The target was the bacterial flagellar secretion chaperone FliS: MSDLYSGNAIQERYLETSVETAHPVQLIVMLYDGAVRFLQQGIEAIEARRIDDQNRCLVKTQNILAELMSSLNFEAGGEIAANLLKLYTYMYESLVQANLEDDADSAKKVLTMLDDLRDGWRQIAEQYGAEAARPQVREVSLHG

The starting design was a 63-residue minibinder: MLELTDDQQIILYDAFARLLERAIAEPAEAARRTGRTRGYRILVRIAESMAESYERTLRRARQ

In silico complex, binder last:
């Protein structure tokens, strides 16, 4: 009778498509994109002396860094996971101090570090895309 | 759970080297800033640890 609830079905389709197709490296790049965006907004807020926006944006950046830290796999990742943890910890603590001191320059240096790391992850993400497209079908045609 | 090949780790170590080289290449500014010697030391220690890990990763990738 009242069978016009199509809104939930549309929502579920969008959510399913996004979650099921995202590669783990692509999720890392998306986290970096968010961190860069919030940090840019935080830097703008520091320069404008908007203290509430400054704190909100820097804390959001810190939360993303914490999520990146929690995603590290020390058993599979070994030394590189430990090294990433050291870099993320340095950036996190630098942002805490930048927030306390209203120091836009320190925040900009963290932004540059995030940009450099993001470029590295983007290169890996492209190799995963190329590697995933690898033709395994050729093994069948090489029977001899 | 994300597992990186040795070659993918090398891509990240190259990015680490570039970002740390930039951050350490400002020694005059670090010396002029009060209270910044602590952050500079942390970055130098990170760079030293990463150089060691990078060398070990290259050895694994060779054989």
């Amino acid at each position: 009778m009242s069978d016009l609830y199509s809104g939930n079905a549309i929502q579920e389709r969008y959510l399913e498509t996004s979650v099921e197709t995202a590669h783990p490296v692509q999720l890392i790049v998306m986290l970096y994109d968010g961190a860069v965006r919030f940090l840019q907004q935080g830097i703008e807020a520091i320069e404008a002396r908007r203290i509430d926006d400054q704190n909100r944006c820097l804390v959001k950046t810190q939360n993303i860094l914490a999520e990146l830290m929690s995603s590290l796999n020390f058993e599979a990742g070994g030394e590189i996971a430990a090294n990433l943890l050291k870099l993320y910890t340095y950036m996190y603590e630098s942002l805490v101090q930048a927030n306390l001191e209203d120091d836009a320059d320190s925040a900009k240096k963290v932004l540059t570090m995030l940009d450099d790391l993001r470029d590295g992850w983007r290169q890996i993400a492209e190799q995963y895309g190329a590697e995933a497209a690898r033709p395994q079908v050729r093994e069948v045609s090489l029977h001899g | 759970m994300l597992e990186l090949t040795d070659d993918q780790q090398i891509i990240l170590y190259d990015a680490f080297a570039r970002l740390l080289e930039r951050a350490i290449a400002e020694p005059a500014e670090a010396a002029r800033r009060t209270g910044r010697t602590r952050g500079y030391r942390i970055l130098v220690r990170i760079a030293e640890s990463m150089a060691e890990s990078y060398e070990r990763t290259l050895r694994r990738a060779r054989q």

All structures, and the effect of every mutation on binding, were computed predictions rather than measurements.

The first variant changed phenylalanine 16 to aspartate in the binder's first helix, where the ring had rested against the target's Ile80, Leu84, Leu87 and Leu117. On this prediction, the mutation would make binding much weaker, and the starting design remained the baseline. The variant could not be placed reliably on the target. The likely reason was that a short, charged side chain gave up the hydrophobic packing and found nothing there to replace the water around it.

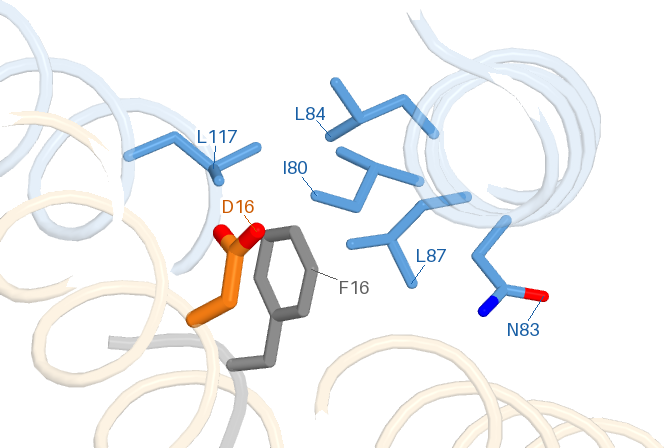
Phenylalanine 16 (gray) to aspartate (orange), with target residues Ile80, Leu84, Leu87 and Leu117 in blue. These views use one predicted model apiece and draw its polar contacts as dashes; only those that persist from model to model count as bonds in the text.

The next variant combined leucine 4 to glutamate with glutamate 29 to proline. Leu4, in the binder's N-terminal loop, had touched the target's Trp121, while Glu29, in the first helix, had no lasting contact. The pair was a large predicted loss for binding and was dropped. No dependable bound arrangement emerged. A charge beside the tryptophan or a proline disturbing the helix could each have been responsible.

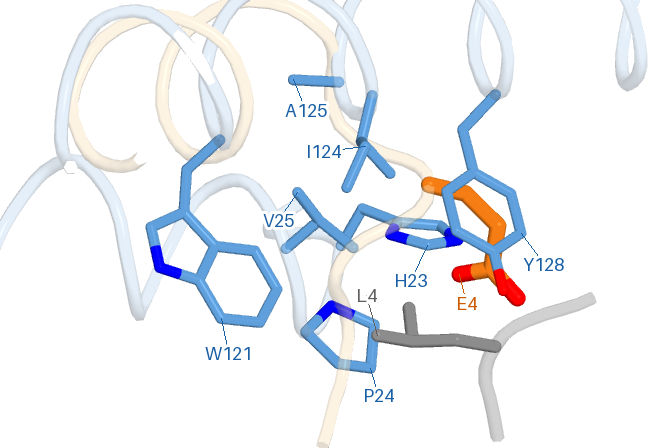
Leucine 4 to glutamate, overlaid on the baseline pose near target Val25, Trp121 and Ile124.

Methionine 1 to leucine came together with leucine 12 to tryptophan. The binder's terminal Met1 had lain against target Asn73, and Leu12, in the first helix, had sat among target Ile80, Gly120, Trp121 and Ile124. The result was modelled as a far looser binder than the baseline, and its position on the target was uncertain. Tryptophan may have been too bulky for the space leucine filled, although its effect was not tested alone.

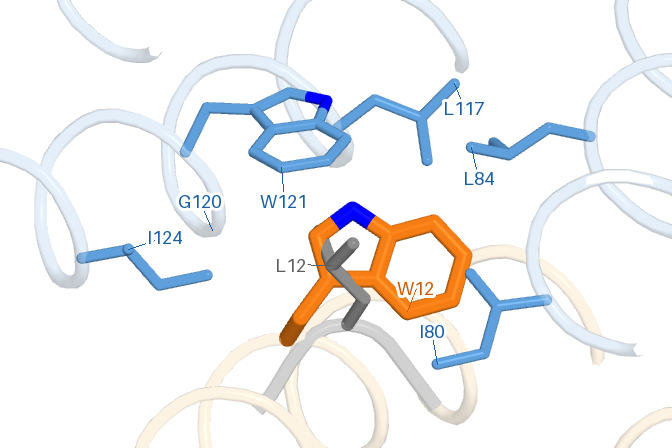
Leucine 12 to tryptophan, with target Ile80, Gly120, Trp121 and Ile124.

Another variant paired leucine 4 to phenylalanine with glutamine 8 to isoleucine. The loop leucine had contacted target Trp121, and the glutamine, early in the first helix, had met target Ile124 and Tyr128. The calculation suggested poorer binding, so neither mutation was kept. Phe4 reached target Gly77 and Ile80 as well as Trp121, but Ile8 retained only Ile124. Elsewhere, the binder's Leu12 and Leu19 lost contact with target Gly120 and Leu87, respectively, and its Ser49 lost a hydrogen bond to target Asn83. Extra local packing seemed to have come at the expense of the wider fit.

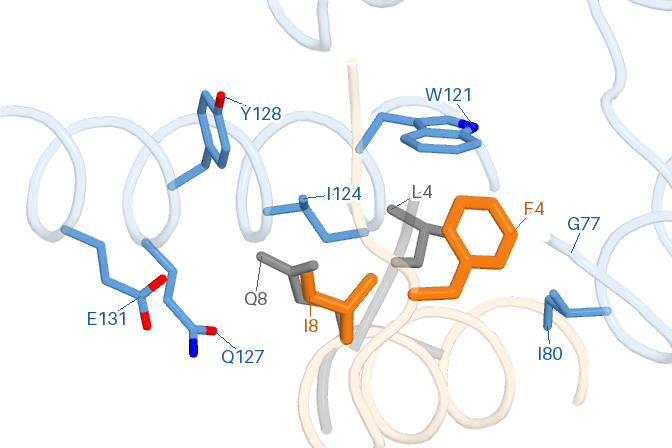
Leucine 4 to phenylalanine and glutamine 8 to isoleucine, with target Gly77, Ile80, Trp121, Ile124 and Tyr128.

Isoleucine 11 to arginine altered a first-helix residue that had nestled against the target's Gly120, Gln123 and Ile124. With this mutation introduced, binding was expected to weaken, and the baseline stood. The arginine only grazed target Gln127. A compact, branched side chain probably covered the shallow surface beside the glycine better than a long, flexible one whose charged tip favored solvent.

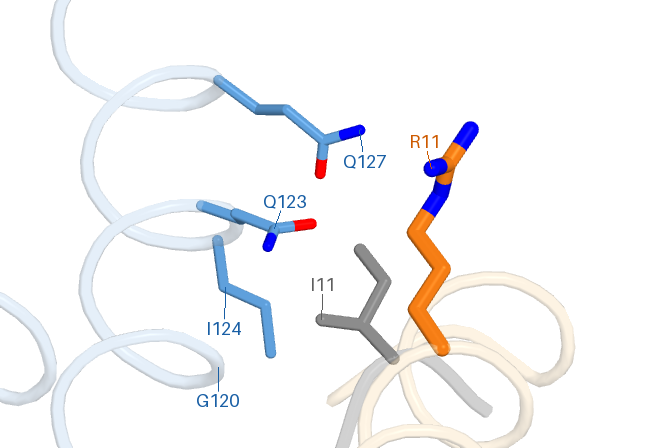
Isoleucine 11 to arginine, with target Gly120, Gln123, Ile124 and Gln127.

Leucine 12 to lysine changed the neighboring binder residue, which had fitted between target Ile80, Gly120, Trp121 and Ile124. Predicted binding deteriorated sharply against the baseline, and no trustworthy complex was obtained. Burying a charge among these nonpolar groups was probably costly. Together with the tryptophan variant, this suggested a site suited to a hydrophobic side chain of moderate size.

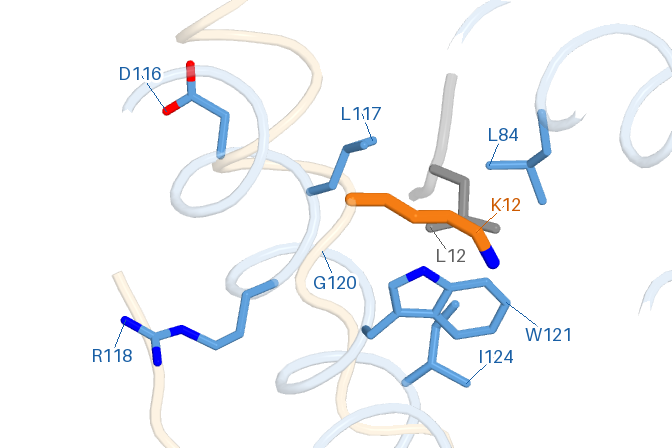
Leucine 12 to lysine, overlaid on the baseline pose near target Leu117, Gly120, Trp121 and Ile124.

Glutamine 9 to phenylalanine and serine 53 to histidine were made together. The binder's Gln9 had leaned on target Ile80 from the first helix, while Ser53, in the second, had touched target Glu79 and hydrogen-bonded to Asn83. As predicted here, the mutations would make binding far weaker, and both were set aside. The binder had no well-defined placement. Either ring might have crowded this closely approached target helix, and histidine might not have reproduced the serine's short hydrogen-bonding reach.

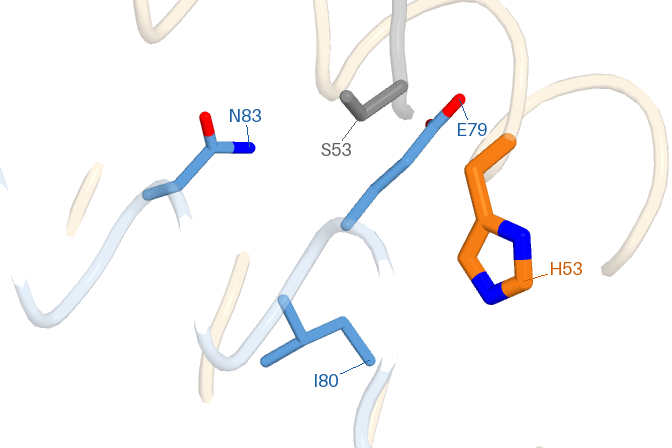
Serine 53 to histidine, with target Glu79, Ile80 and Asn83.

Isoleucine 46 to glutamine replaced a second-helix residue that had lain across the target's Lys86 and Leu87. It was a computed loss for binding and was not retained. Gln46 made only glancing contact with those residues and with target Tyr90, and the hydrogen bond from binder Ser49 to target Asn83 disappeared. A new salt bridge between binder Arg18 and target Asp119 did not make up the difference. The polar amide was probably a poorer match for leucine and the hydrocarbon stem of lysine.

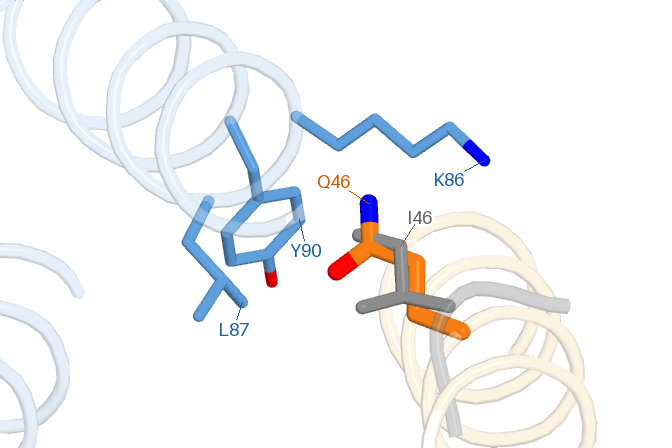
Isoleucine 46 to glutamine, with target Lys86, Leu87 and Tyr90.

Leucine 4 to isoleucine moved the branch point of the loop side chain that had rested on target Trp121. The variant was predicted to be a much looser binder than the baseline. It yielded no reliable pose, so contacts could not explain the size of the effect. Since the two residues were similar in volume and hydrophobicity, side-chain shape or backbone preference may have mattered here.

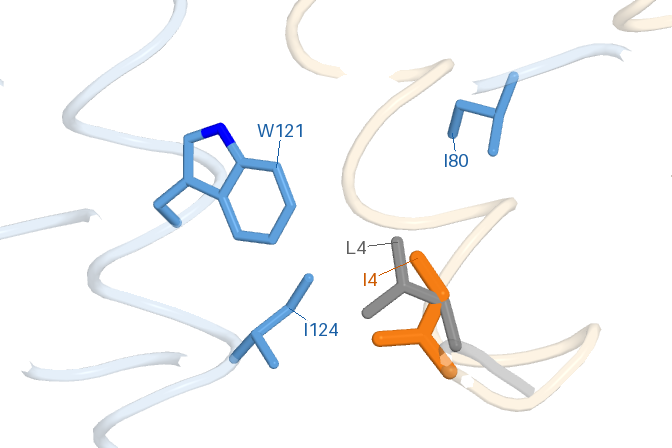
Leucine 4 to isoleucine, with target Ile80, Trp121 and Ile124.

Leucine 2 to methionine was combined with arginine 56 to lysine. In the binder's loop, Leu2 had touched target Ile28 and Trp121, and in its second helix, Arg56 had both lain against target Glu79 and formed a salt bridge with it. Modelling pointed to poorer binding, leaving the baseline unchanged. Met2 contacted target Pro24 and Val25 instead, and Lys56 kept the salt bridge without the packing, while binder Arg22 gained contact with target Thr112. Either mutation could have accounted for the decline.

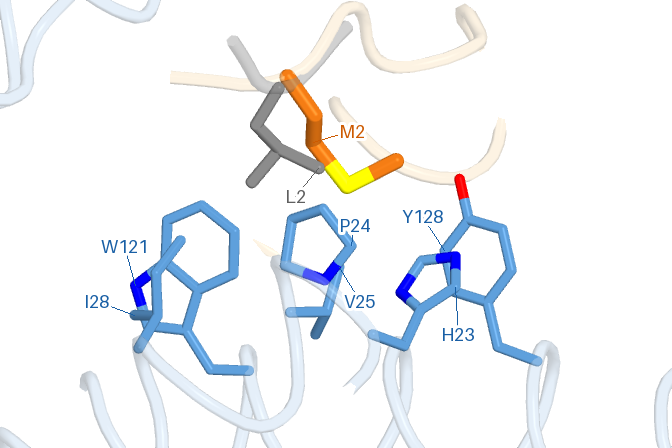
Leucine 2 to methionine, with target Pro24, Val25, Ile28 and Trp121.

Leucine 20 to methionine affected a first-helix residue that had only brushed the target's Leu87. With methionine in place, binding was predicted to weaken, so leucine stayed. The new side chain also just skimmed Leu87, but the binder shifted on the target and its Arg56 lost packing against target Glu79. The local contacts offered no explanation, though the leucine may have helped position the binder's helices.

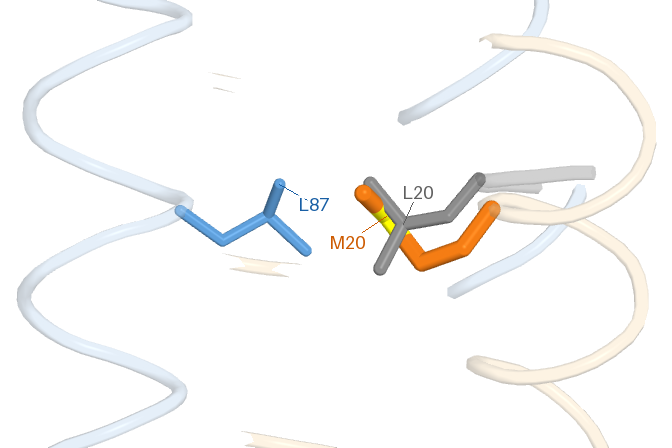
Leucine 20 to methionine, with target Leu87.

Glutamine 8 to tyrosine and serine 53 to tyrosine put an aromatic ring on each binder helix. The glutamine had contacted target Ile124 and Tyr128, and the serine had engaged target Glu79 and Asn83. Computed binding fell far below the baseline, with no convincing docked structure. Both variants that enlarged position 53 fared very poorly, which was consistent with limited room there, but each carried a second mutation.

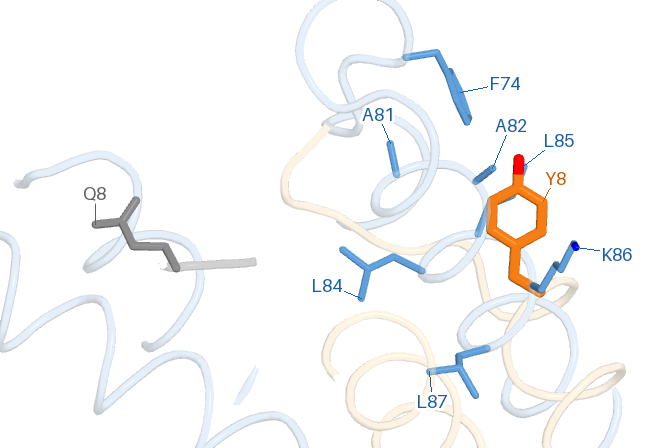
Glutamine 8 to tyrosine, overlaid on the baseline pose, with target Phe74, Ala81, Leu84 and Leu85.

Leucine 2 to proline changed the loop residue that had met target Ile28 and Trp121. On this prediction, the mutation would make binding stronger, and the variant became the baseline. Pro2 settled against target His23, Pro24 and Val25. Beside it, Met1 gained a backbone-to-backbone hydrogen bond with target Ser71 and packing against Leu72 and Ala81, although binder Arg56 lost its packing on target Glu79. Methionine at position 2 had also reached Pro24 and Val25, so the benefit may have come from proline restricting the backbone and seating Met1.

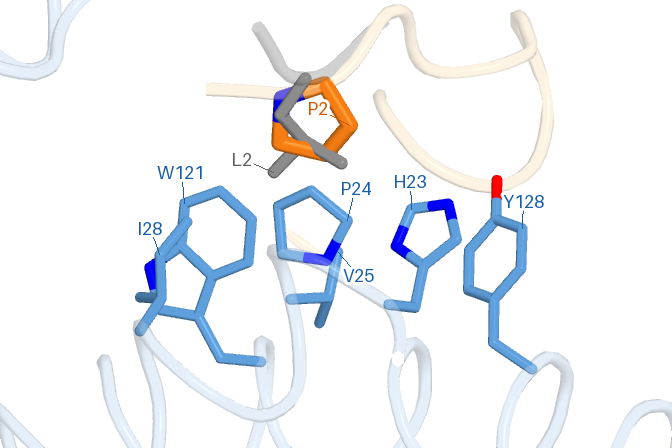
Leucine 2 to proline, with target His23, Pro24, Val25, Ile28 and Trp121.

On that background, methionine 1 to arginine replaced the terminal residue that had bonded to target Ser71 and tucked against Leu72, Ala81 and Trp121. The mutation was a predicted loss for binding, and methionine was retained. Arg1 hydrogen-bonded to the Ser71 backbone but lay against target Ser71 and Asn73. Binder Glu26 gained a salt bridge with target Lys109, and binder Arg56 regained its packing on target Glu79. These additions apparently could not offset the lost hydrophobic contacts.

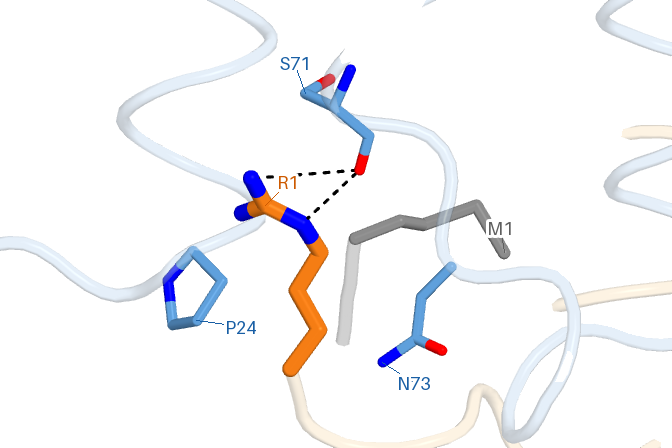
Methionine 1 to arginine, with the baseline binder overlaid on the new pose near target Pro24, Ser71 and Asn73.

Phenylalanine 16 to methionine returned to the first-helix position facing target Ile80, Leu84, Leu87 and Leu117. The result was modelled as a tighter binder than the baseline, and the mutation was carried forward with Pro2. Met16 kept Ile80, Leu84 and Leu87 but not Leu117, while binder Gln8 and Met50 lost contact with target Tyr128 and Leu87, respectively. The contacts alone therefore did not explain the gain. A flexible side chain may have fitted more comfortably than the ring while preserving the nonpolar character that aspartate had removed.

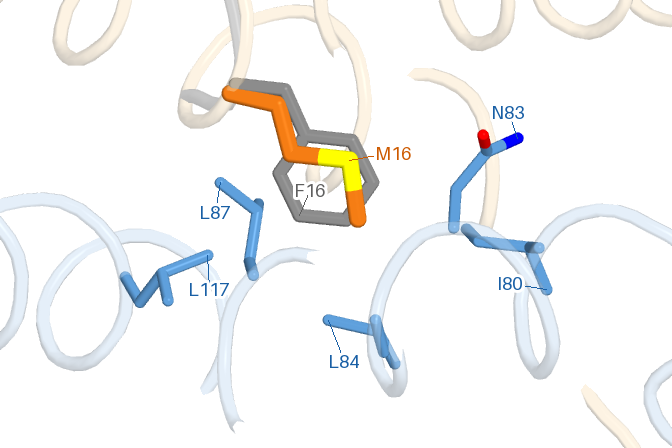
Phenylalanine 16 to methionine, with target Ile80, Leu84, Leu87 and Leu117.

Proline 27 to glutamate and alanine 30 to arginine were introduced together late in the binder's first helix, where neither original residue had consistently touched the target. The prediction suggested much better binding, and both were kept. Glu27 formed a salt bridge with target Lys109, while Arg30 formed one with target Asp103 and hydrogen-bonded to Ser106. Complementary charges probably extended the interface, and removing proline may also have steadied the helix. The contribution of each mutation could not be separated.

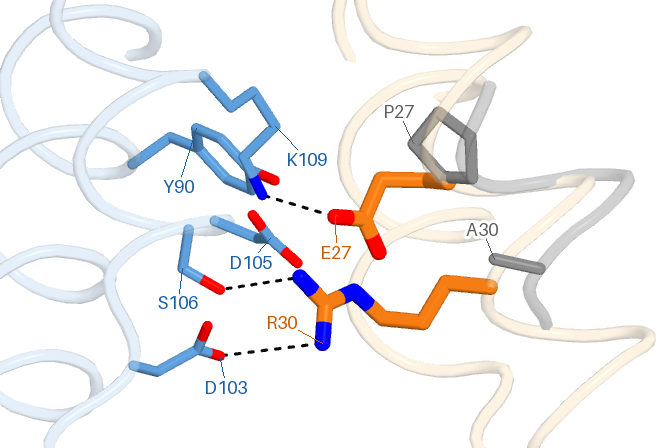
Proline 27 to glutamate and alanine 30 to arginine, with target Asp103, Ser106 and Lys109.

This variant, carrying Pro2, Met16, Glu27 and Arg30, ranked best overall, with a confidently modelled interface and predicted binding far better than that of the starting design.

Its sequence was: MPELTDDQQIILYDAMARLLERAIAEEAERARRTGRTRGYRILVRIAESMAESYERTLRRARQ

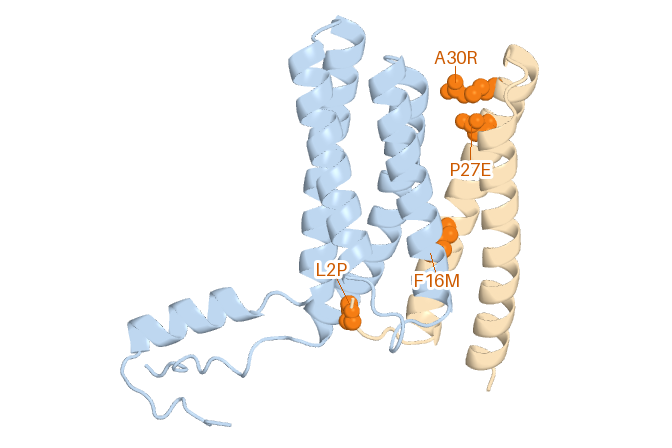
The whole final complex, with the target pale blue, the binder pale orange and side chains that differ from the start as orange spheres.

Overall, the predictions favored a hydrophobic face on the binder's first helix, with Ile11, Leu12, Met16 and Leu19 covering the target surface around Ile80, Leu84, Leu87, Leu117, Trp121 and Ile124. Medium-sized nonpolar side chains suited this face, with methionine preferred at position 16 and leucine at 20. In the N-terminal loop, they favored Met1 against target Leu72 and Ala81, a rigid Pro2, and leucine specifically at position 4. The second helix did best with nonpolar Ile46 against target Lys86 and Leu87, alongside the small Ser49 and Ser53 hydrogen-bonding to target Asn83.

Charges were favored around that core where they met an opposite charge, as binder Glu27 and Arg30 did at target Lys109 and Asp103, and as the retained Arg22 and Arg56 did at target Asp116 and Glu79. The predictions argued against charged or polar replacements at binder positions 1, 11, 12, 16 and 46, and against isoleucine at 4. Less certainly, because those mutations came in pairs, they also disfavored bulky rings at positions 4, 8, 9, 12 and 53.